# Fitting a helical minibinder to flagellar protein FliT

A binder at this site must cover a long, mostly helical surface where aromatic and aliphatic side chains lie among charged ones. Burying the oily groups is favorable, but taking water away from a charge is costly unless a polar partner replaces it. The target is flagellar protein FliT from Cohnella candidum, and the binder is a 78-residue minibinder. All structures and outcomes here are computed, not measured.

Target sequence: MIRSDVSVHDAFRRMIETSEAILELDLEEEEDAERLGALQARQVALRVHIERAWSSAYRNDPEIHALTEKAYESERQVNDRLKAARQMFSNHLSKIQVGSRMKNAYHHEYSQAEGYFFDRKK

Starting binder: MSDDDDDKEKFMAAMLAALSYQVDKFDEVSEKLDAILEKIDDDDDDDDDDDDDEYFDAFLEVIQSRGDEGLLEILSKL

The predicted pose of the binder on its target:
């Protein structure tokens, strides 16, 4: 929850700072993956604050325009980092599932204790 | 195989799902924004601040996209 006395300008600046903090994480570390969750929760709270505090007067504020563009660029950089992390996790998961796949072809009987299965005949 | 490998697999699967959801959502909205920005750049007749409202609204919409609610739910369970 963001305090009600935080300006919309400061909320955008905090979004940019939060994005920069996400870019410094090592998402292979579970501790940093938990921190990713906390930082993204802050971004949601900042967006809610901006929506709540928003006024049509901000449309004429050139500083808000500049902050919005910078916040977008920061989110784009985060997105690029998350794409790389997605590929990394996909690769790691595939290696784990290849080792498990020698067991048998998947059957529908086992639905909950086994984590993820990879059924690919041929 | 140990319970540790199951936990790692569950963690990696959850991270993959969360990251895929957020990345796909942001890319979809960002592509629409880029197309809008390209179209606005071609319009040179009237370089007035009033046209900046369309740029601003598009940027604001991308920032406020809803991809992260699903991400937060998944990550909060880790």

Each candidate is made from, and compared with, the template, meaning the best design so far. Edited positions always belong to the binder.

## 1. Position 11

What does F to R at position 11 do? Predicted binding is about the same, so the template stays. In helix 1, the phenylalanine rests against target E30, A33 and F89. Arginine keeps only E30, with which it forms a salt bridge. The new charge pair plausibly makes up for the lost nonpolar contact.

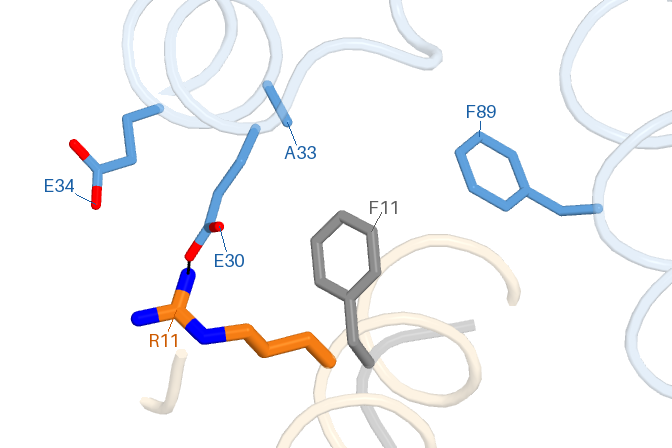
F to R at position 11, with the old side chain gray, the new one orange, and target E30, A33, E34 and F89 blue. These views use one predicted model apiece and draw its polar contacts as dashes; a bond that most other predictions lack is treated as absent in the text.

## 2. Position 59

How does F to Y at position 59 fare? The predicted effect is neutral, and the edit is dropped. With its added hydroxyl, this helix 2 ring stays against target Y72 but trades target T68 for E69. Elsewhere, binder L60 reaches target W54 while binder D53 loses its salt bridge to target R59, so gains and losses may cancel.

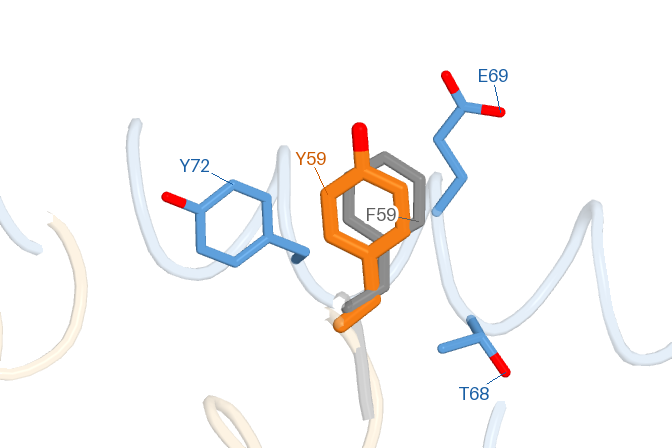
F to Y at position 59, beside target T68, E69 and Y72.

## 3. Positions 10, 27 and 52

What follows from combining K to M at position 10, D to L at position 27 and D to H at position 52? Predicted binding hardly moves, and none is kept. Position 10 has no lasting target contact either way. Leucine at 27 gives up a hydrogen bond to target N79 and a salt bridge to target K83, and histidine only grazes target H65, where aspartate packs. Binder L37 gains contact with target Y72, but the separate effects cannot be untangled.

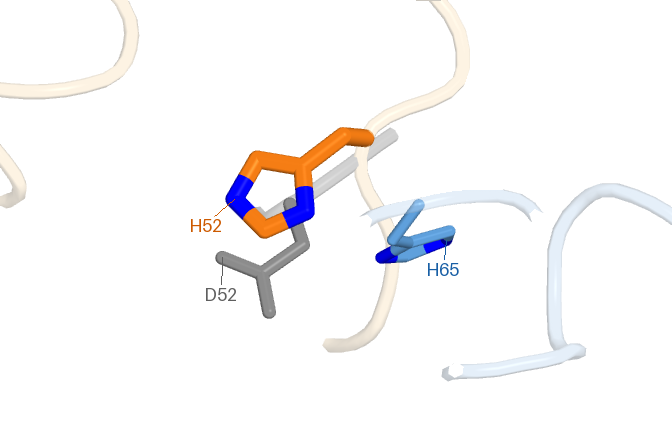
D to H at position 52, beside target H65.

## 4. Position 52

What happens with D to F at position 52? The edit is predicted to improve binding, and this candidate becomes the template. The helix 2 aspartate lies against target H65, whereas phenylalanine reaches target W54 as well. An aromatic ring probably suits these aromatic neighbors better than a small, strongly hydrated carboxylate. Nearby, binder F56 shifts from target T68 to I50, and binder L60 meets target E51.

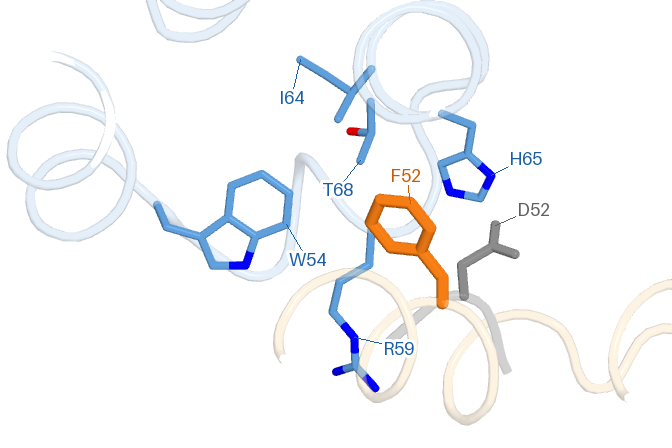
D to F at position 52, with the old binder laid onto the new pose, among target W54, R59, I64, H65 and T68.

## 5. Position 13

Does A to F at position 13 make a difference? Predicted binding stays level, so alanine remains. The helix 1 methyl group only brushes target L93, and the ring settles against it. However, binder E9 loses its own contact with that leucine, suggesting that one contact merely replaces another.

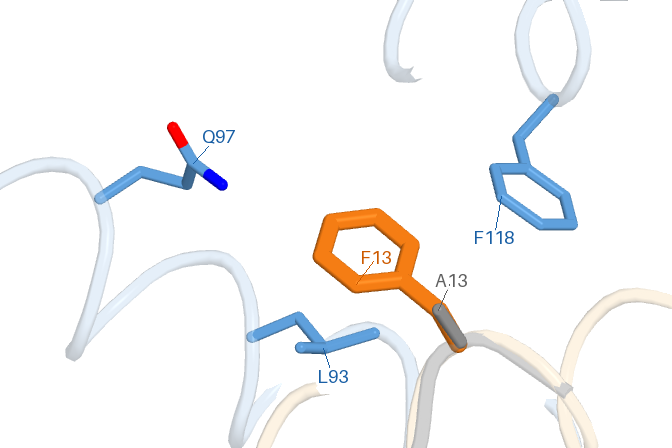
A to F at position 13, near target L93, Q97 and F118.

## 6. Position 67

What comes of G to L at position 67? The edit is predicted to leave binding much as it is and is set aside. Glycine in helix 2 scarcely reaches target Q40 and V44, while leucine lies against both. The contacts do not explain why this added packing brings no benefit.

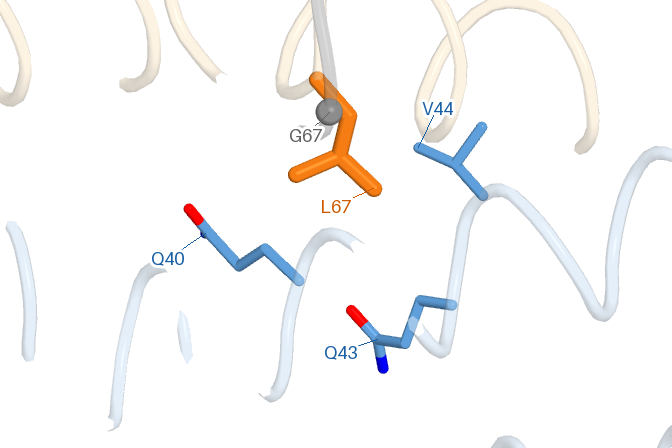
G to L at position 67, near target Q40, Q43 and V44.

## 7. Positions 12, 33 and 63

How does a candidate with M to E at position 12, L to V at position 33 and I to V at position 63 compare? Predicted binding is similar, and the template stands. Glutamate keeps target F89 and H92, adds a hydrogen bond to that histidine, and exchanges target I96 for L93. Valine at 33 still touches target Y72, and valine at 63 retains target M15, Q43 and R47 but loses E75. Most of the packing survives, which may explain the tolerance.

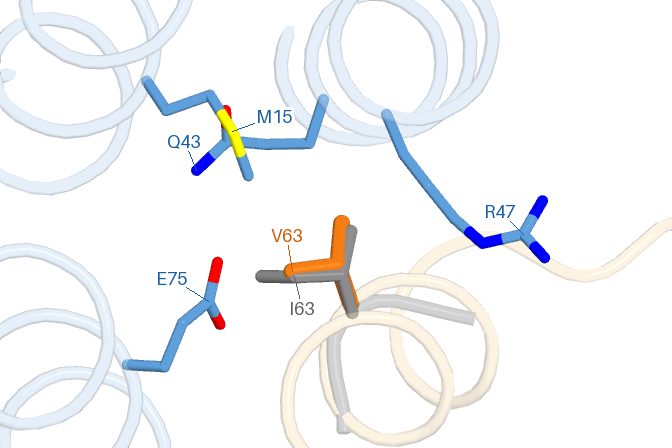
I to V at position 63, among target M15, Q43, R47 and E75.

## 8. Positions 27, 41 and 55

What is the result of D to E at position 27, D to K at position 41 and Y to F at position 55? Predicted binding is stronger, and all three edits enter the template. Glutamate preserves the salt bridge to target K83 and also packs against it, while position 41 makes no persistent contact before or after. Without its hydroxyl, the ring at 55 extends from target T68 to E69 and Y72. Closer seating of that ring is a plausible cause, but no edit can be credited alone.

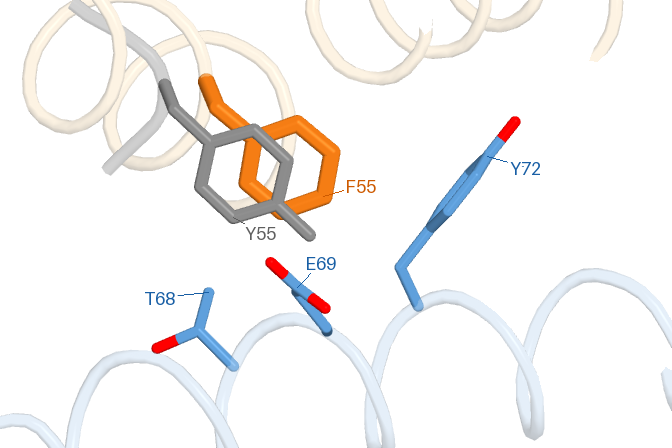
Y to F at position 55, beside target T68, E69 and Y72.

## 9. Position 63

What does I to W at position 63 bring? There is no clear change in predicted binding, so isoleucine stays. Tryptophan keeps the contacts with target M15, Q43, R47 and E75, adds target A71, and donates a hydrogen bond to that glutamate. Meanwhile, binder L37 and F55 lose target E69, and binder Q22 loses target L82. Accommodating the bulky ring may cost as much as it gains.

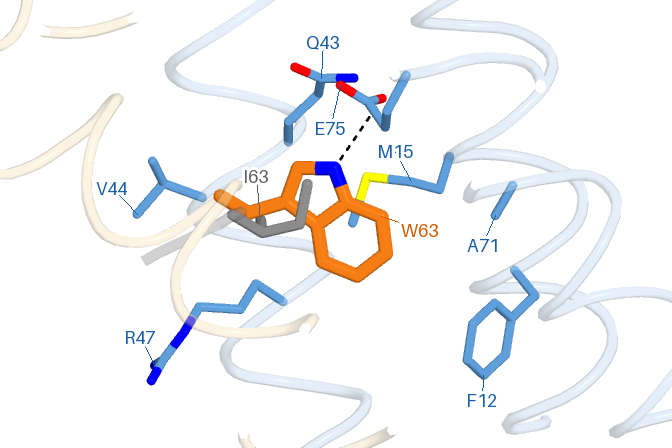
I to W at position 63, among target M15, Q43, R47, A71 and E75.

## 10. Position 19

How does L to Y at position 19 turn out? The predicted effect is negligible, and leucine is retained. From helix 1, leucine nestles against target L82, A85, R86 and F89. Tyrosine leaves R86, reaches target L27 and L36, and forms a hydrogen bond to the backbone of target L27. That bond may only repay the cost of removing water from the hydroxyl.

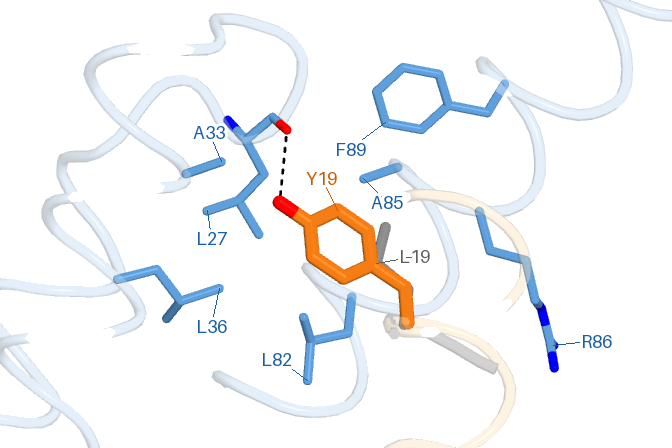
L to Y at position 19, among target L27, L36, L82, A85, R86 and F89.

## 11. Positions 60, 73 and 77

What happens when L to V at position 60 joins E to H at position 73 and K to R at position 77? Together they are predicted to impair binding, and all are discarded. Valine keeps leucine's contact with target R47 and adds target E51, while neither helix 3 position engages the target steadily before or after. Binder Q22 slips off target L82, and binder F55 off target E69. Valine's lower helix propensity might contribute, but the responsible edit is not isolated.

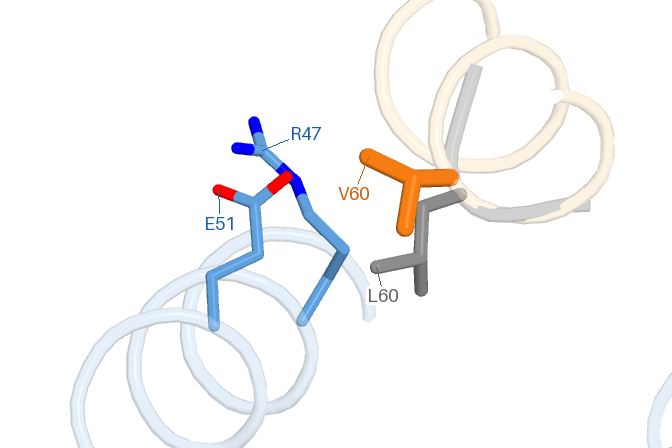
L to V at position 60, beside target R47 and E51.

## 12. Position 52

What is the effect of F to Q at position 52? Predicted binding is weaker, so phenylalanine stays. In the template, the ring contacts target W54, H65 and T68. Glutamine keeps only H65, with a hydrogen bond to it. Since aspartate and histidine here also miss target W54, broad nonpolar contact that includes this tryptophan seems to be what counts.

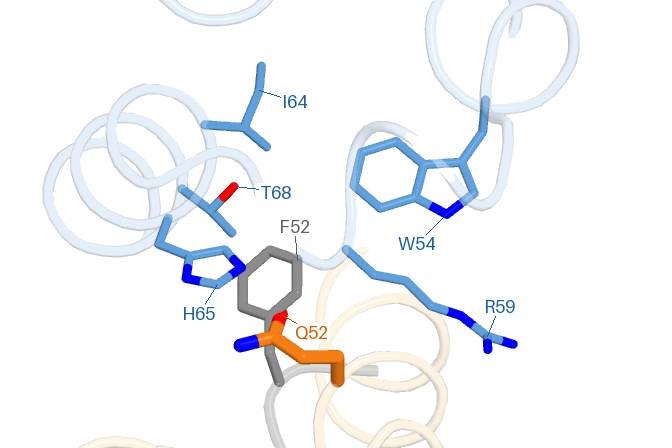
F to Q at position 52, among target W54, R59, I64, H65 and T68.

## 13. Position 9

Does E to Q at position 9 matter? Binding is predicted to be essentially unchanged, and the edit is not adopted. Near the start of helix 1, glutamate skims target L93 and Q97, whereas the neutral amide leans on target I96. This lightly engaged position appears to care little about the charge.

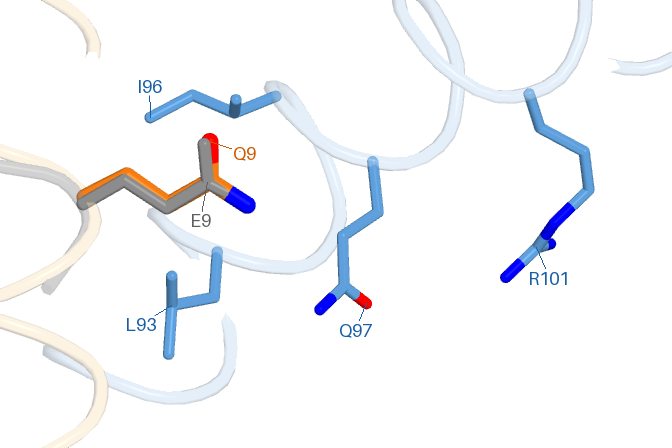
E to Q at position 9, near target L93, I96, Q97 and R101.

## 14. Position 37

Where does L to Y at position 37 lead? The predicted effect is negative, and the template keeps leucine. That helix 1 side chain fits against target E69 and Y72. Tyrosine touches E69 and forms a hydrogen bond to it, but loses Y72. The polar bond is apparently a poor exchange for nonpolar packing on the target's ring.

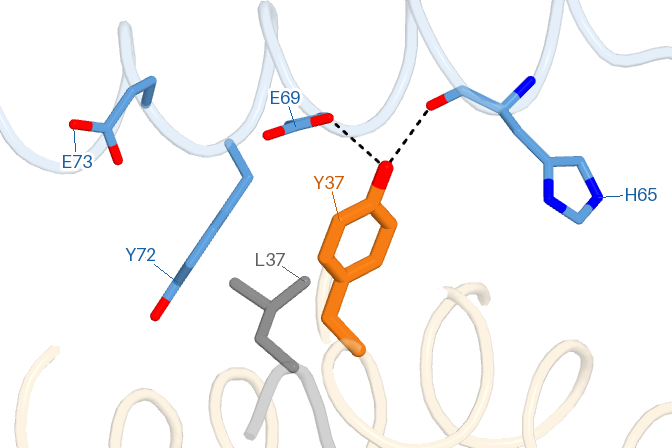
L to Y at position 37, near target H65, E69, Y72 and E73.

## 15. Position 11

How does F to T at position 11 compare with the template? It is predicted to diminish binding and is rejected. Phenylalanine spans target E30, A33 and F89, but threonine holds no stable contact. Arginine, tolerated in candidate 1, still reaches target E30, so this position probably needs a side chain long enough to engage the target.

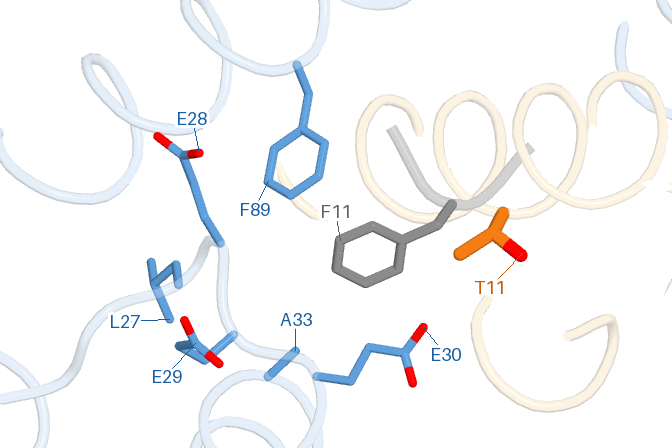
F to T at position 11, near target E28, E30, A33 and F89.

## 16. Position 33

What does L to M at position 33 do? The edit is predicted to boost binding and joins the template. Both side chains lie against target Y72, so the visible differences are in their helix 1 neighbors: binder S30 gains a backbone hydrogen bond with that tyrosine, and binder D34 now touches it. Flexible, unbranched methionine may let the helix settle more closely around the ring.

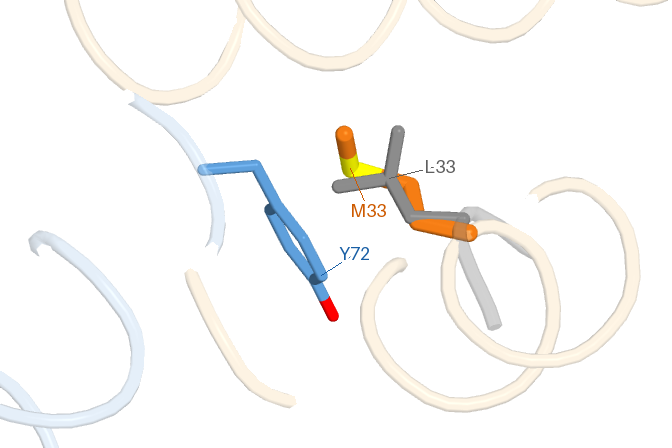
L to M at position 33, beside target Y72.

## 17. Position 66

What follows from R to Q at position 66? Predicted binding is far weaker, so arginine remains. From helix 2, arginine lies along target Q40 and forms a salt bridge with target E75. Glutamine offers a hydrogen bond to Q40 but cannot replace the charge pair, whose loss is the likeliest cause. Binder E27 also loses a hydrogen bond to target N79, and binder D34 its packing against target Y72.

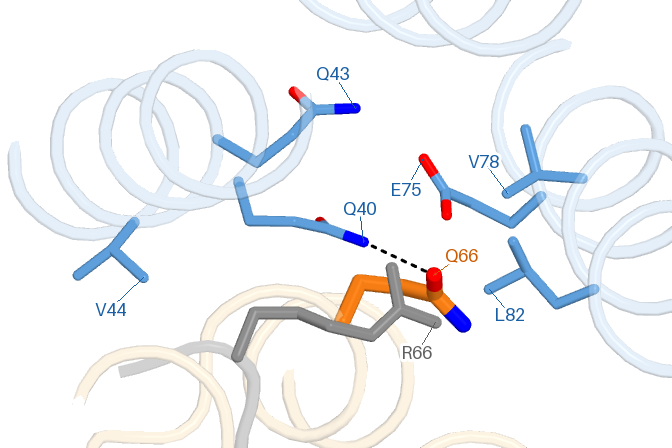
R to Q at position 66, among target Q40, Q43, V44, E75, V78 and L82.

## 18. Position 59

How does F to Y at position 59 fare in the present template? As in candidate 2, the predicted effect is neutral, and phenylalanine stays. The ring now sits among target F12, M15, A71, Y72 and E75, and tyrosine keeps all but E75. The hydroxyl finds no hydrogen-bond partner on the target in either setting, so the shared ring seems to do the work.

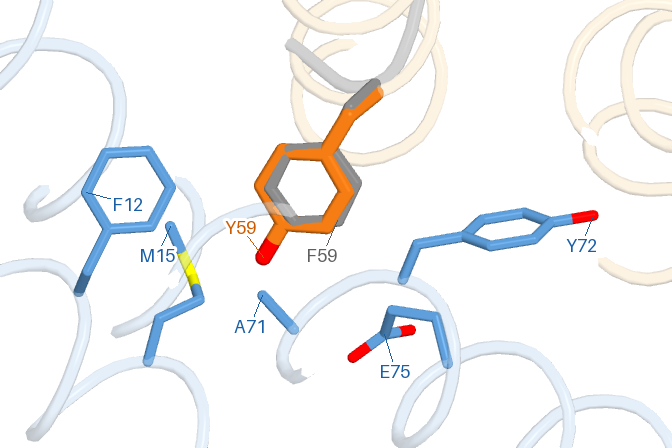
F to Y at position 59, among target F12, M15, A71, Y72 and E75.

## 19. Position 49

What comes of D to A at position 49? Predicted binding holds steady, and the edit is left out. Both helix 2 residues touch target R59, and with alanine, binder F52 also reaches target R59 and I64. The aspartate makes no salt bridge with that arginine, which may be why its charge is dispensable.

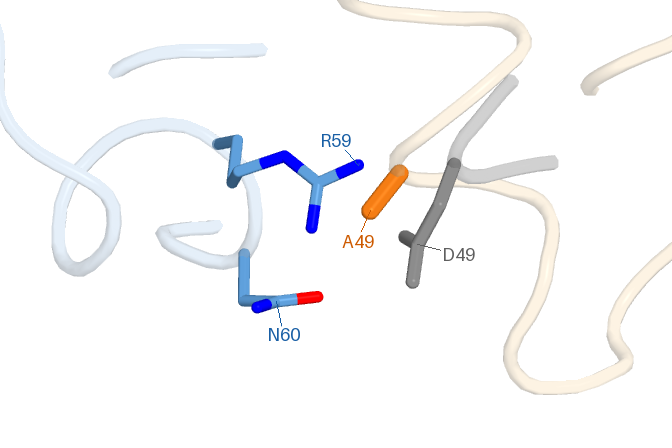
D to A at position 49, beside target R59 and N60.

## What this target wants from a binder

The best design overall is candidate 16, whose predicted binding is far stronger than the starting binder's and whose interface is modelled with confidence. It carries D to E at position 27, L to M at position 33, D to K at position 41, D to F at position 52 and Y to F at position 55.

Final binder: MSDDDDDKEKFMAAMLAALSYQVDKFEEVSEKMDAILEKIKDDDDDDDDDDFDEFFDAFLEVIQSRGDEGLLEILSKL

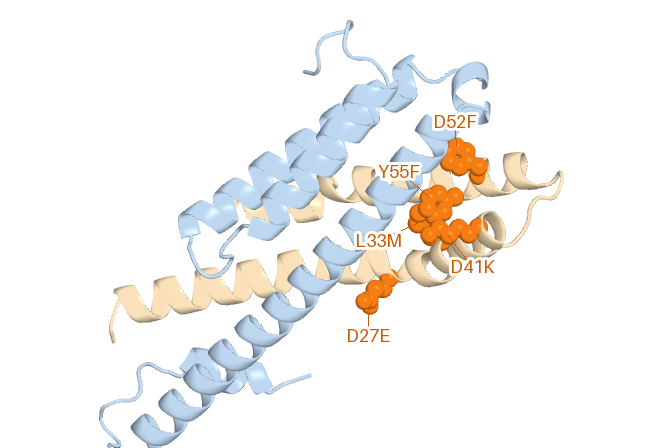
The whole final complex, with the target pale blue, the binder pale orange, and side chains that differ from the start as orange spheres.

The predictions favor nonpolar faces on helices 1 and 2, supported by salt bridges. Binder F11, M12, M15, L16, L19 and V23 cover target A33 and the stretch from target L82 to I96. Position 11 calls for reach, which phenylalanine or arginine supplies. Target Y72 is a hub for binder F26, M33, L37, F55 and F59, with methionine favored at 33, leucine at 37, and either phenylalanine or tyrosine at 59. Phenylalanine at 55 has support only as part of a combined candidate.

On helix 2, the clearest predicted preferences are phenylalanine at 52, against target W54 and H65, and arginine at 66, paired with target E75. Acidic binder residues at 24, 27 and 53 meet target R86, K83 and R59, respectively, although candidates lacking either of the latter two bridges show no net predicted loss.

The predictions argue against a short side chain at 11, tyrosine at 37, and glutamine at 52 or, especially, 66. Extra bulk at 13, 19, 63 or 67 brings no predicted gain, and a new hydrogen bond is not expected to make up for losing a well-placed nonpolar contact or the charge pair with target E75.